# Substitutions in a minibinder for a RimI-like enzyme

The target is the ribosomal protein S18 acetylase RimI-like enzyme from Thermosporothrix.

Target sequence: MEPFAVGSTVRRAAGSAEQASCLTIALSLPDFFTREAVEGAMRLDLARHETFVAEREGQIVGFLVARRKSQALAEILWLAVSEAFQRQGIGSMLMMTFLASCRRQGVRLIEVKTLAPLANGDNYQPTRAFYEAHHFECLEIIDPFPGWMPGNPCAIYVRTVDMPQQEARH

Starting binder: MRRYILYFQHAEDLSPSKYREYQRIMEEYIREMERVPDSDGESQEEIYRRYYRRIFRVFYEEE

Predicted structure:
């Protein structure tokens, strides 16, 4: 038994069976993903872009889909963790594996879009907190964002792939 | 409570003509949604589905 890896690993998805498992996770999160978005844009993004999956006891329990926007910039398109496995470090494992891949590919900046705070409250505070805990900072809020309904402001979060290091070299 | 956010994040990838088509469709969607009471979730969902499919075609069909 490895203490750190007890029950969970992260790897690249290899094929359509794993893509289908990712879609099943997303369909189980209707507060965040409509069936139309899962069966439409998400399905195509899973087939066309790099996907990392988290696996626990032979089951896929979370995933991260990302695309390259330029030589230096990657975007996280989709990130989801099965409700039963949330708050157990799965999202962080996905993020760390994605960051390591970005370093190997020479990516320097990462972008992700999510809902900005609504005056009357929203269900995305934990999502924003997750990205902020991973050292993303909100670059800009756009409303209306193309493809989003007005009144649902889009927060564009960014971070560098490498974090600042204390006394990294002298 | 469900949010009817259209999840299209790649508008910057559209050609100018496709971007104008997307804008026309989004304007129609906004107008239709404004005519429906907040309490009428069934109509809101039907409008969302129709417009999602139309905008999806602008973003993802024909290359």
């Amino acid at each position: 038994m490895e203490p750190f890896a007890v029950g969970s690993t992260v790897r690249r998805a290899a094929g359509s069976a794993e893509q289908a498992s990712c879609l099943t996770i997303a369909l189980s999160l209707p507060d965040f993903f409509t069936r139309e978005a899962v069966e439409g844009a998400m399905r195509l993004d899973l087939a066309r872009h790099e996907t990392f999956v988290a696996e626990r006891e032979g089951q896929i329990v979370g995933f991260l889909v990302a695309r390259r926007k330029s030589q230096a910039l990657a975007e996280i398109l989709w990130l989801a963790v099965s409700e039963a496995f949330q708050r157990q470090g799965i999202g962080s494992m996905l993020m760390m594996t994605f960051l390591a891949s970005c370093r190997r590919q020479g990516v320097r900046l990462i972008e992700v879009k999510t809902l900005a705070p609504l005056a009357n409250g929203d269900n995305y505070q934990p999502t924003r907190a997750f990205y902020e805990a991973h050292h993303f900072e909100c670059l800009e809020i756009i409303d209306p964002f193309p493809g989003w309904m007005p009144g649902n402001p889009c927060a564009i979060y960014v971070r560098t792939v490498d974090m600042p290091q204390q006394e990294a070299r002298h | 409570m469900r949010r009817y956010i259209l999840y299209f994040q790649h508008a910057e990838d559209l050609s100018p003509s496709k971007y104008r088509e997307y804008q026309r469709i989004m304007e129609e969607y906004i107008r239709e949604m404004e005519r429906v009471p907040d309490s009428d979730g069934e109509s809101q969902e039907e409008i969302y589905r129709r417009y999602y499919r139309r905008i999806f075609r602008v973003f993802y069909e024909e290359e």

Every structure and binding outcome here is predicted by computation, not measured.

## Mutant 1

Q: The binder's Tyr52 contacts target Glu36, Ala37 and Ala41, and its Phe56 rests on target Gly40 and Leu44. With tyrosine 52 to valine and phenylalanine 56 to aspartate, is predicted binding worse than for the starting design, our first reference?

A: Yes, it is worse, and no reliable complex emerges. Trading rings for a small side chain and a charge probably spoils nonpolar packing.

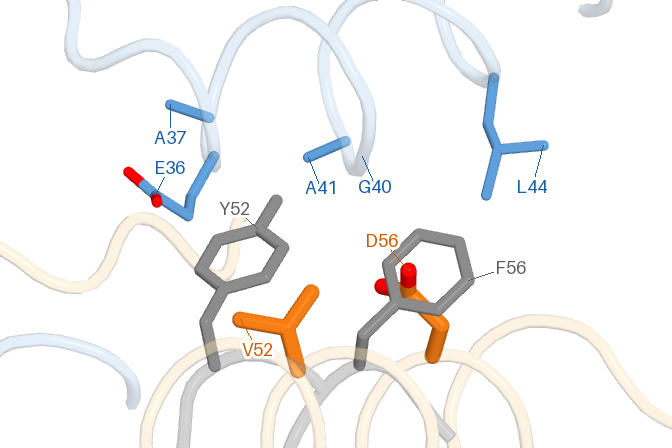
Tyrosine 52 to valine and phenylalanine 56 to aspartate, old side chains gray and new orange, with target Glu36, Ala41 and Leu44 in blue. These views use one predicted model apiece and draw its polar contacts as dashes; the text goes by what most predictions agree on, which may be fewer bonds.

## Mutant 2

Q: Will arginine 2, phenylalanine 8 and glutamine 9 each to glutamate, plus tyrosine 48 to arginine, weaken binding? Binder Arg2 and Gln9 only graze the target, Phe8 meets target Gly147, and Tyr48 hydrogen-bonds to target Thr34.

A: Yes, predicted binding is weaker, with no dependable placement. Losing either ring or adding negative charge could be responsible.

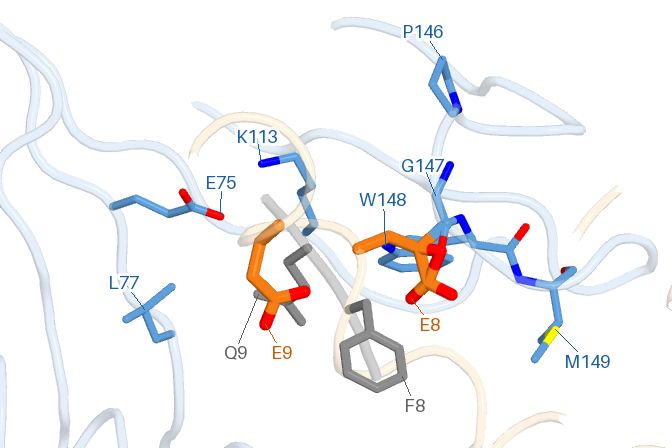
Phenylalanine 8 and glutamine 9 to glutamate, with target Glu75 and Gly147.

## Mutant 3

Q: How do arginine 3 to glutamine, isoleucine 5 to phenylalanine, alanine 11 to tyrosine and glutamate 12 to aspartate change binding? Binder Arg3 is peripheral; the others touch target Trp148, Pro146 and Lys69, respectively.

A: They leave predicted binding about as is, so the reference stays. The new rings reach target Tyr124 and Phe145, perhaps offsetting the lost salt bridge to target Lys69.

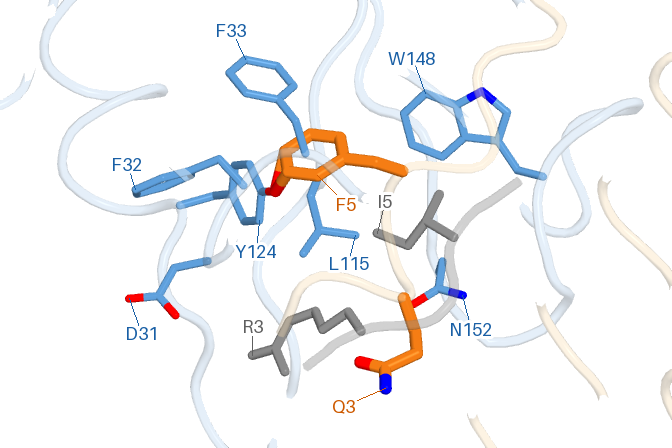
Isoleucine 5 to phenylalanine and arginine 3 to glutamine, with target Tyr124 and Asn152.

## Mutant 4

Q: Binder Gln9 skims target Leu77, while binder Phe56 covers target Gly40 and Leu44. Glutamine 9 to histidine with phenylalanine 56 to leucine: good idea or bad?

A: Good idea: predicted affinity rises sharply, and this becomes the reference. Binder His9 lies against target Leu77 and Trp78, hydrogen-bonding to the former's backbone, and binder Leu56 adds target Ala41. Polar contacts also appear with target Asp45 and Lys113. Either substitution may improve the fit.

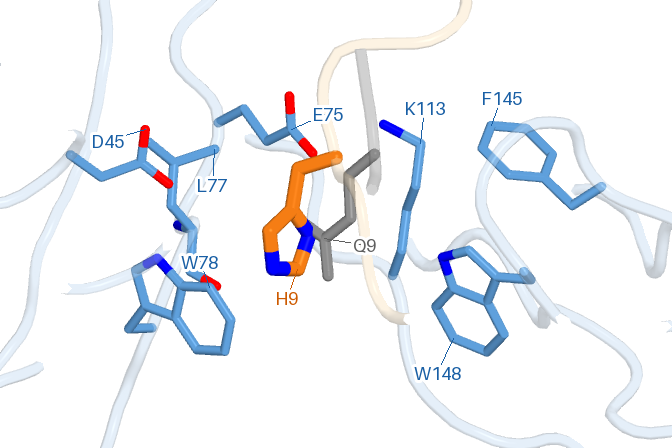
Glutamine 9 to histidine, with target Leu77 and Trp78.

## Mutant 5

Q: Binder Arg3 now hydrogen-bonds to target Asn152, and binder Phe8 contacts target Ala41 and Gly147. Is binding gained or reduced with arginine 3 to histidine and phenylalanine 8 to glutamine?

A: Greatly reduced in the prediction, which cannot settle on a complex. Position 3 has tolerated a change before, so the missing phenyl ring is the likelier cause.

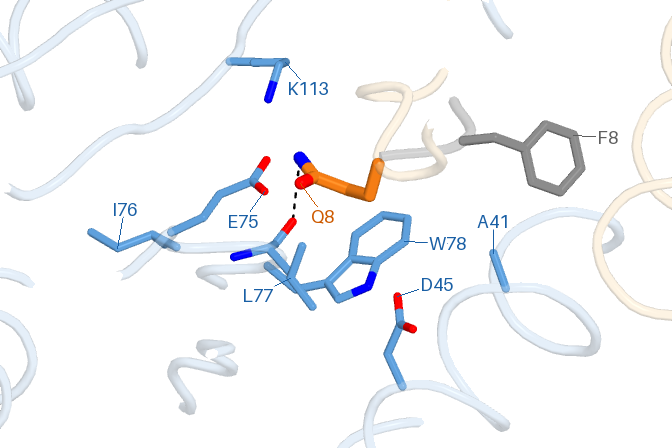
Phenylalanine 8 to glutamine, with target Ala41, Leu77 and Trp78.

## Mutant 6

Q: Binder Glu12 and Arg49 form salt bridges with target Lys69 and Glu36; binder Tyr52 and Tyr60 hydrogen-bond to target Ala41 and Asp45. Is binding worse with glutamate 12 to aspartate, arginine 49 to lysine, tyrosine 52 to phenylalanine and tyrosine 60 to arginine?

A: Yes, it is predicted to be far worse, with no trustworthy placement. Even conservative substitutions can shorten a side chain or remove a hydroxyl, which may break these polar links.

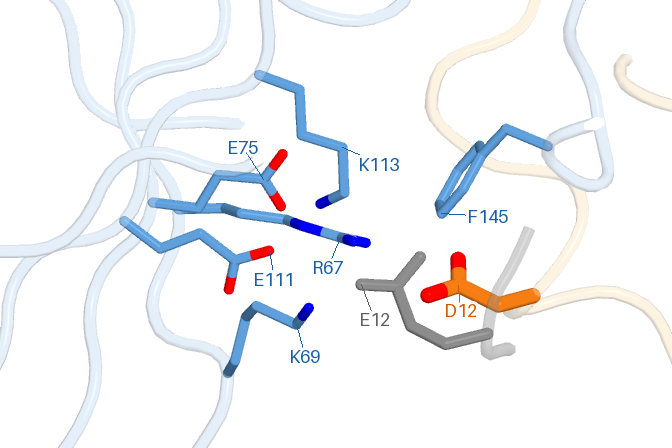
Glutamate 12 to aspartate, with target Arg67, Lys69 and Lys113.

## Mutant 7

Q: Is a mutant with methionine 26 to leucine, isoleucine 30 to phenylalanine, tyrosine 48 to tryptophan and leucine 56 to histidine going to bind worse? The first two sit by target Pro150, the others on target Thr34 and Leu44, respectively.

A: Yes, much worse by prediction, and its position is uncertain. Larger rings may crowd both binder helices against the target.

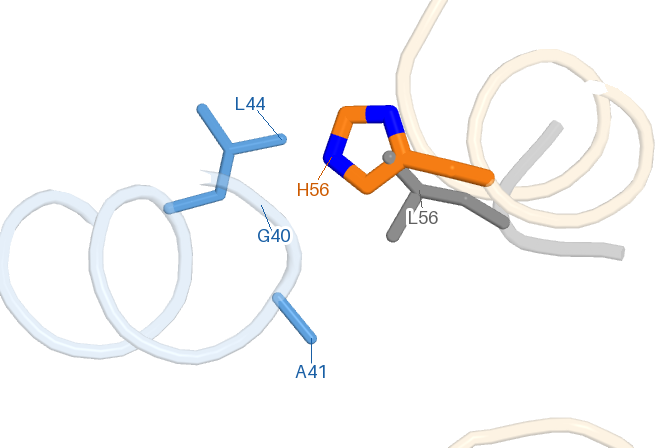
Leucine 56 to histidine, with target Gly40, Ala41 and Leu44.

## Mutant 8

Q: What do leucine 6 to glutamine, phenylalanine 8 to isoleucine, tyrosine 48 to leucine and tyrosine 60 to lysine do to binding? Binder Leu6 brushes target Trp148; the aromatics meet target Gly147, Thr34 and Asp45, respectively.

A: They severely erode predicted binding, leaving no credible complex. The loss of rings and hydroxyls is a plausible cause.

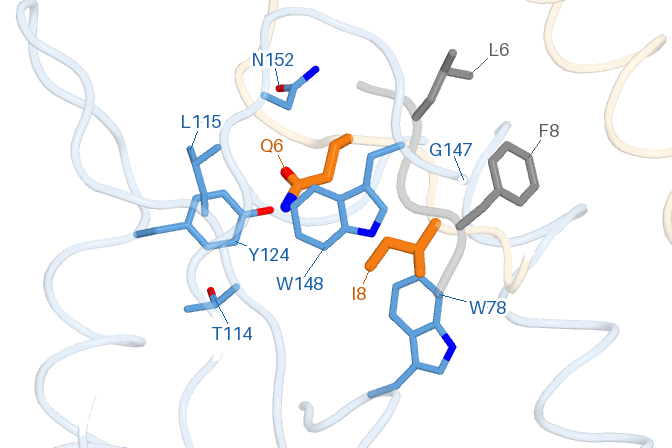
Phenylalanine 8 to isoleucine and leucine 6 to glutamine, with target Gly147 and Trp148.

## Mutant 9

Q: Binder Tyr7 leans on target Trp148, and binder Arg49 pairs with target Glu36. Tyrosine 7 to arginine with arginine 49 to lysine: good idea or bad?

A: Neither, really. Predicted binding holds steady, and the reference stays. Both new side chains keep their packing partners, so the lost salt bridge to target Glu36 seems dispensable.

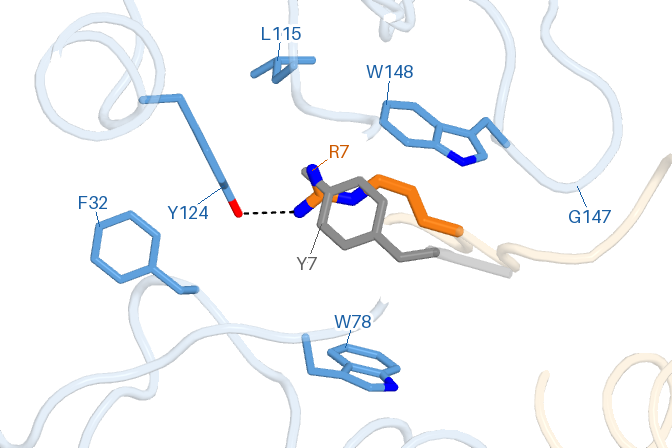
Tyrosine 7 to arginine, with target Trp78 and Trp148.

## Mutant 10

Q: Binder Ile5 now lacks a steady partner, and binder Tyr29 touches target Met149. Is binding gained or reduced with isoleucine 5 to alanine and tyrosine 29 to phenylalanine?

A: Gained, the prediction says, and both enter the reference. Binder Phe29 keeps its nonpolar partner, while Ala5 hardly reaches the target. The binder's loop gains packing against target Trp148 and Met149 but loses contacts with target Leu77, Trp78 and Asp45. A smaller residue may let it resettle.

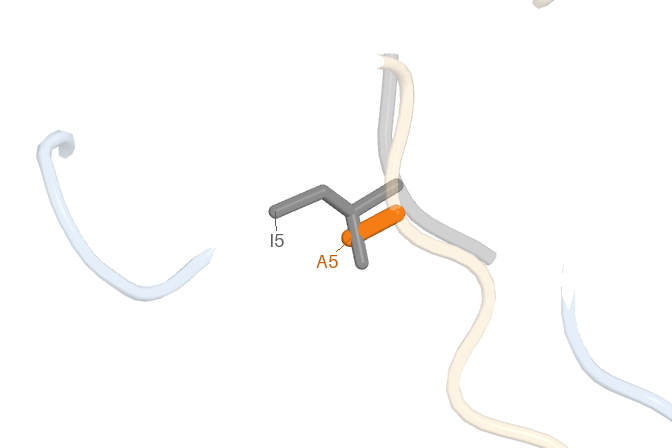
Isoleucine 5 to alanine, with no target residue near enough to draw.

## Mutant 11

Q: Binder Met26 and Ile30 both press on target Pro150. Is a mutant with methionine 26 to isoleucine and isoleucine 30 to histidine worse than the reference?

A: Yes, predicted binding is far worse. Binder Ile26 and His30 merely graze target Met149 and Pro150, suggesting that this patch needs nonpolar side chains of suitable reach and shape.

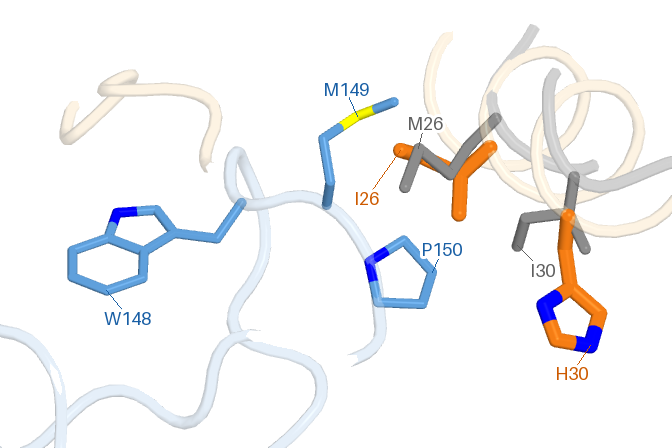
Methionine 26 to isoleucine and isoleucine 30 to histidine, with target Met149 and Pro150.

## Mutant 12

Q: Will tyrosine 4 to alanine, tyrosine 7 to phenylalanine, phenylalanine 8 to glycine and tyrosine 48 to phenylalanine weaken binding? Binder Tyr4 is marginal; the others engage target Phe32, Gly147 and Thr34, respectively.

A: Yes, greatly, in a prediction that yields no firm placement. Glycine may loosen the loop, and the phenylalanines lack hydrogen-bonding hydroxyls.

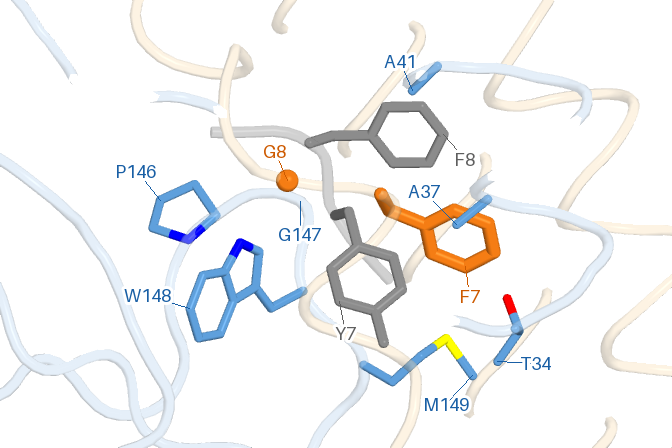
Tyrosine 7 to phenylalanine and phenylalanine 8 to glycine, with target Ala37, Ala41 and Gly147.

## Mutant 13

Q: Binder Arg3 skims target Asn152, and binder His9 rests on target Trp148. How do arginine 3 to tryptophan and histidine 9 to isoleucine change binding?

A: They sharply erode predicted binding, and the complex is unresolved. Branched isoleucine may fit poorly where a flat, polar ring sat, though the bulky tryptophan could contribute.

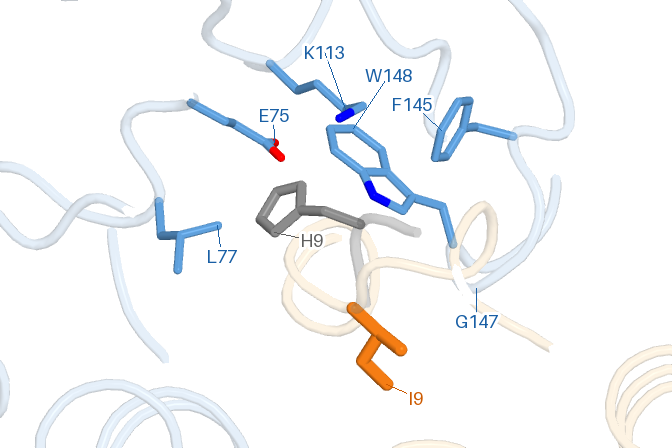
Histidine 9 to isoleucine, with target Glu75, Lys113 and Trp148.

## Mutant 14

Q: Binder Phe8 touches target Ala41 and Gly147, binder Met26 and Ile30 meet target Pro150, and binder Glu12 has no stable partner. Phenylalanine 8 to tyrosine, glutamate 12 to isoleucine, methionine 26 to leucine and isoleucine 30 to valine: good idea or bad?

A: Bad idea; predicted binding drops steeply, without a reliable arrangement. The added hydroxyl or shorter helix side chains might disturb packing.

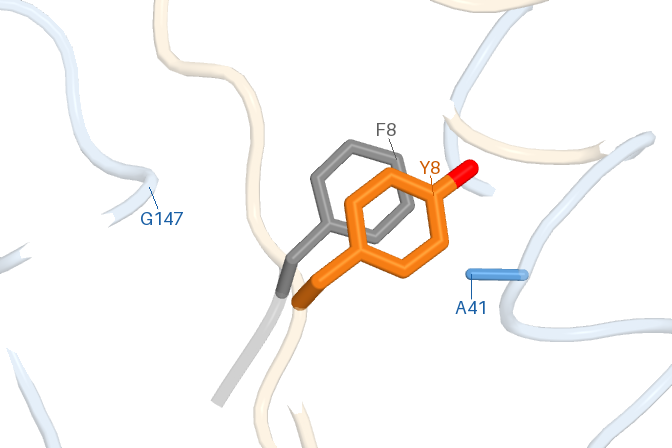
Phenylalanine 8 to tyrosine, with target Ala41 and Gly147.

## Mutant 15

Q: Binder Arg3 is peripheral, and binder His10 lies against target Arg67. Is binding gained or reduced with arginine 3 to lysine and histidine 10 to glycine?

A: Neither; predicted binding is essentially unchanged, and the reference stays. Binder Gly10 scarcely reaches target Arg67, so that packing probably matters little.

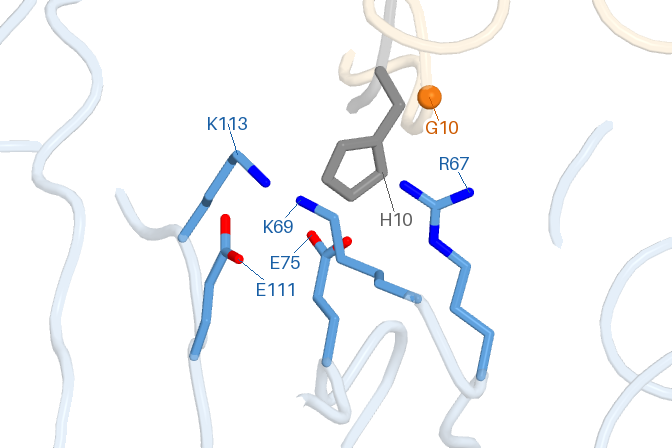
Histidine 10 to glycine, with target Arg67 and Lys69.

## Mutant 16

Q: Binder Leu6 covers target Trp148 and Met149, and binder Phe8 meets target Ala41 and Gly147. Is binding worse with leucine 6 to isoleucine and phenylalanine 8 to methionine?

A: Yes, far worse as modelled, with no convincing complex. Both substitutions remain hydrophobic, so shape likely matters here.

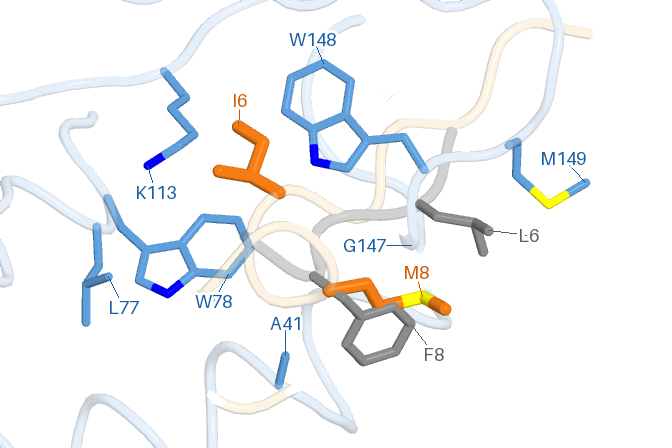
Phenylalanine 8 to methionine and leucine 6 to isoleucine, with target Gly147, Trp148 and Met149.

## Mutant 17

Q: Binder Arg3 makes only glancing contacts, while binder Tyr7 engages target Phe32, Ala37 and Trp78. Is a mutant with arginine 3 to aspartate and tyrosine 7 to glycine going to bind worse?

A: Yes, predicted binding is much weaker. Both new residues only brush the target, and binder His9 leaves target Trp148. Position 7 may need a sizeable side chain, although the charge reversal could also hurt.

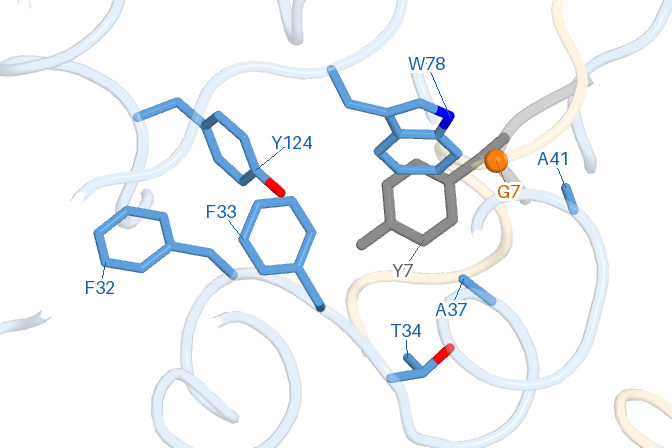
Tyrosine 7 to glycine, with target Phe32, Ala37 and Trp78.

## Mutant 18

Q: How do tyrosine 7 to methionine, histidine 10 to glycine, tyrosine 22 to methionine and arginine 53 to asparagine change binding? The first three touch target Trp78, Arg67 and Gly147, respectively; binder Arg53 has no lasting contact.

A: They boost predicted binding, and all are kept. Binder Met7 lies on target Trp148 and Asn152, binder Met22 retains target Gly147, and binder Leu6 gains a backbone hydrogen bond with target Met149. Binder Gly10 and Asn53 make little or no contact. A better-seated loop may explain the gain, but no single substitution can take credit.

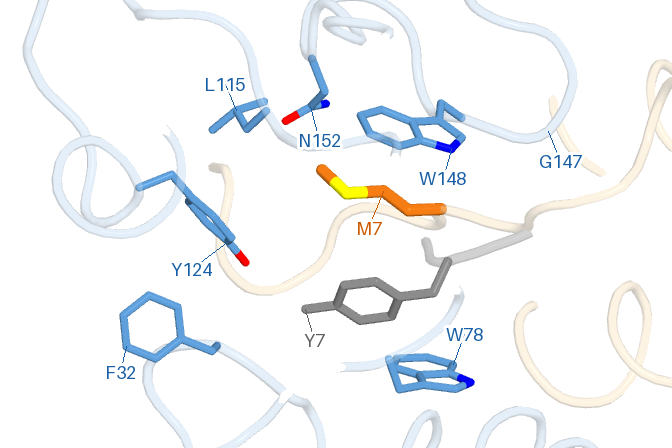
Tyrosine 7 to methionine, with target Trp148 and Asn152.

## What the target wants

Mutant 18 is the best design, predicted to bind far better than the start. It combines its own substitutions with those of mutants 4 and 10.

Final binder: MRRYALMFHGAEDLSPSKYREMQRIMEEFIREMERVPDSDGESQEEIYRRYYNRILRVFYEEE

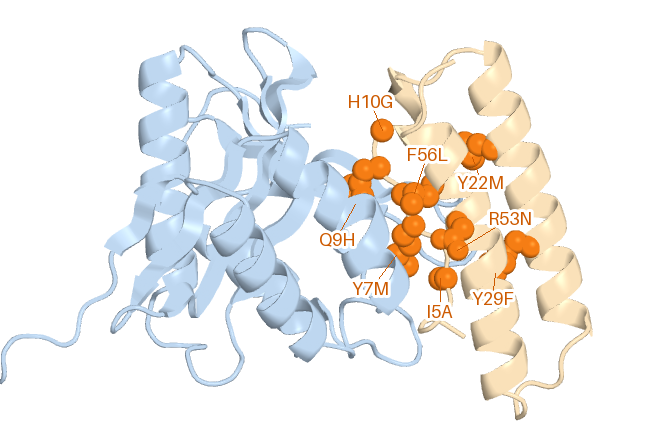
The final complex, target pale blue and binder pale orange, with side chains that differ from the start as orange spheres.

Because substitutions always come in groups, each positional preference is an inference. In the binder's loop, the predictions favor Phe8, whose backbone bonds to target Gly147, and polar His9, which ends up hydrogen-bonded to target Glu75. Position 7 suits a long or large side chain, while positions 5 and 10 can be small. Acidic binder Glu12 and Asp13 complement target Arg67 and Lys69, though the Glu12 salt bridge appears optional.

On the binder's first helix, the predictions favor nonpolar Met22, Met26, Phe29 and Ile30 against the target loop from Gly147 to Pro150. On the second, they favor Leu56 against target Gly40, Ala41 and Leu44, with binder Tyr48, Tyr52 and Tyr60 hydrogen-bonding to target Thr34, Ala41 and Asp45, respectively.

They disfavor replacing those tyrosines, putting glycine at binder position 7 or a polar residue at 56, and reshaping positions 26 and 30. Most consistently, every mutant that replaces binder Phe8, even with a similar residue, is predicted to bind worse.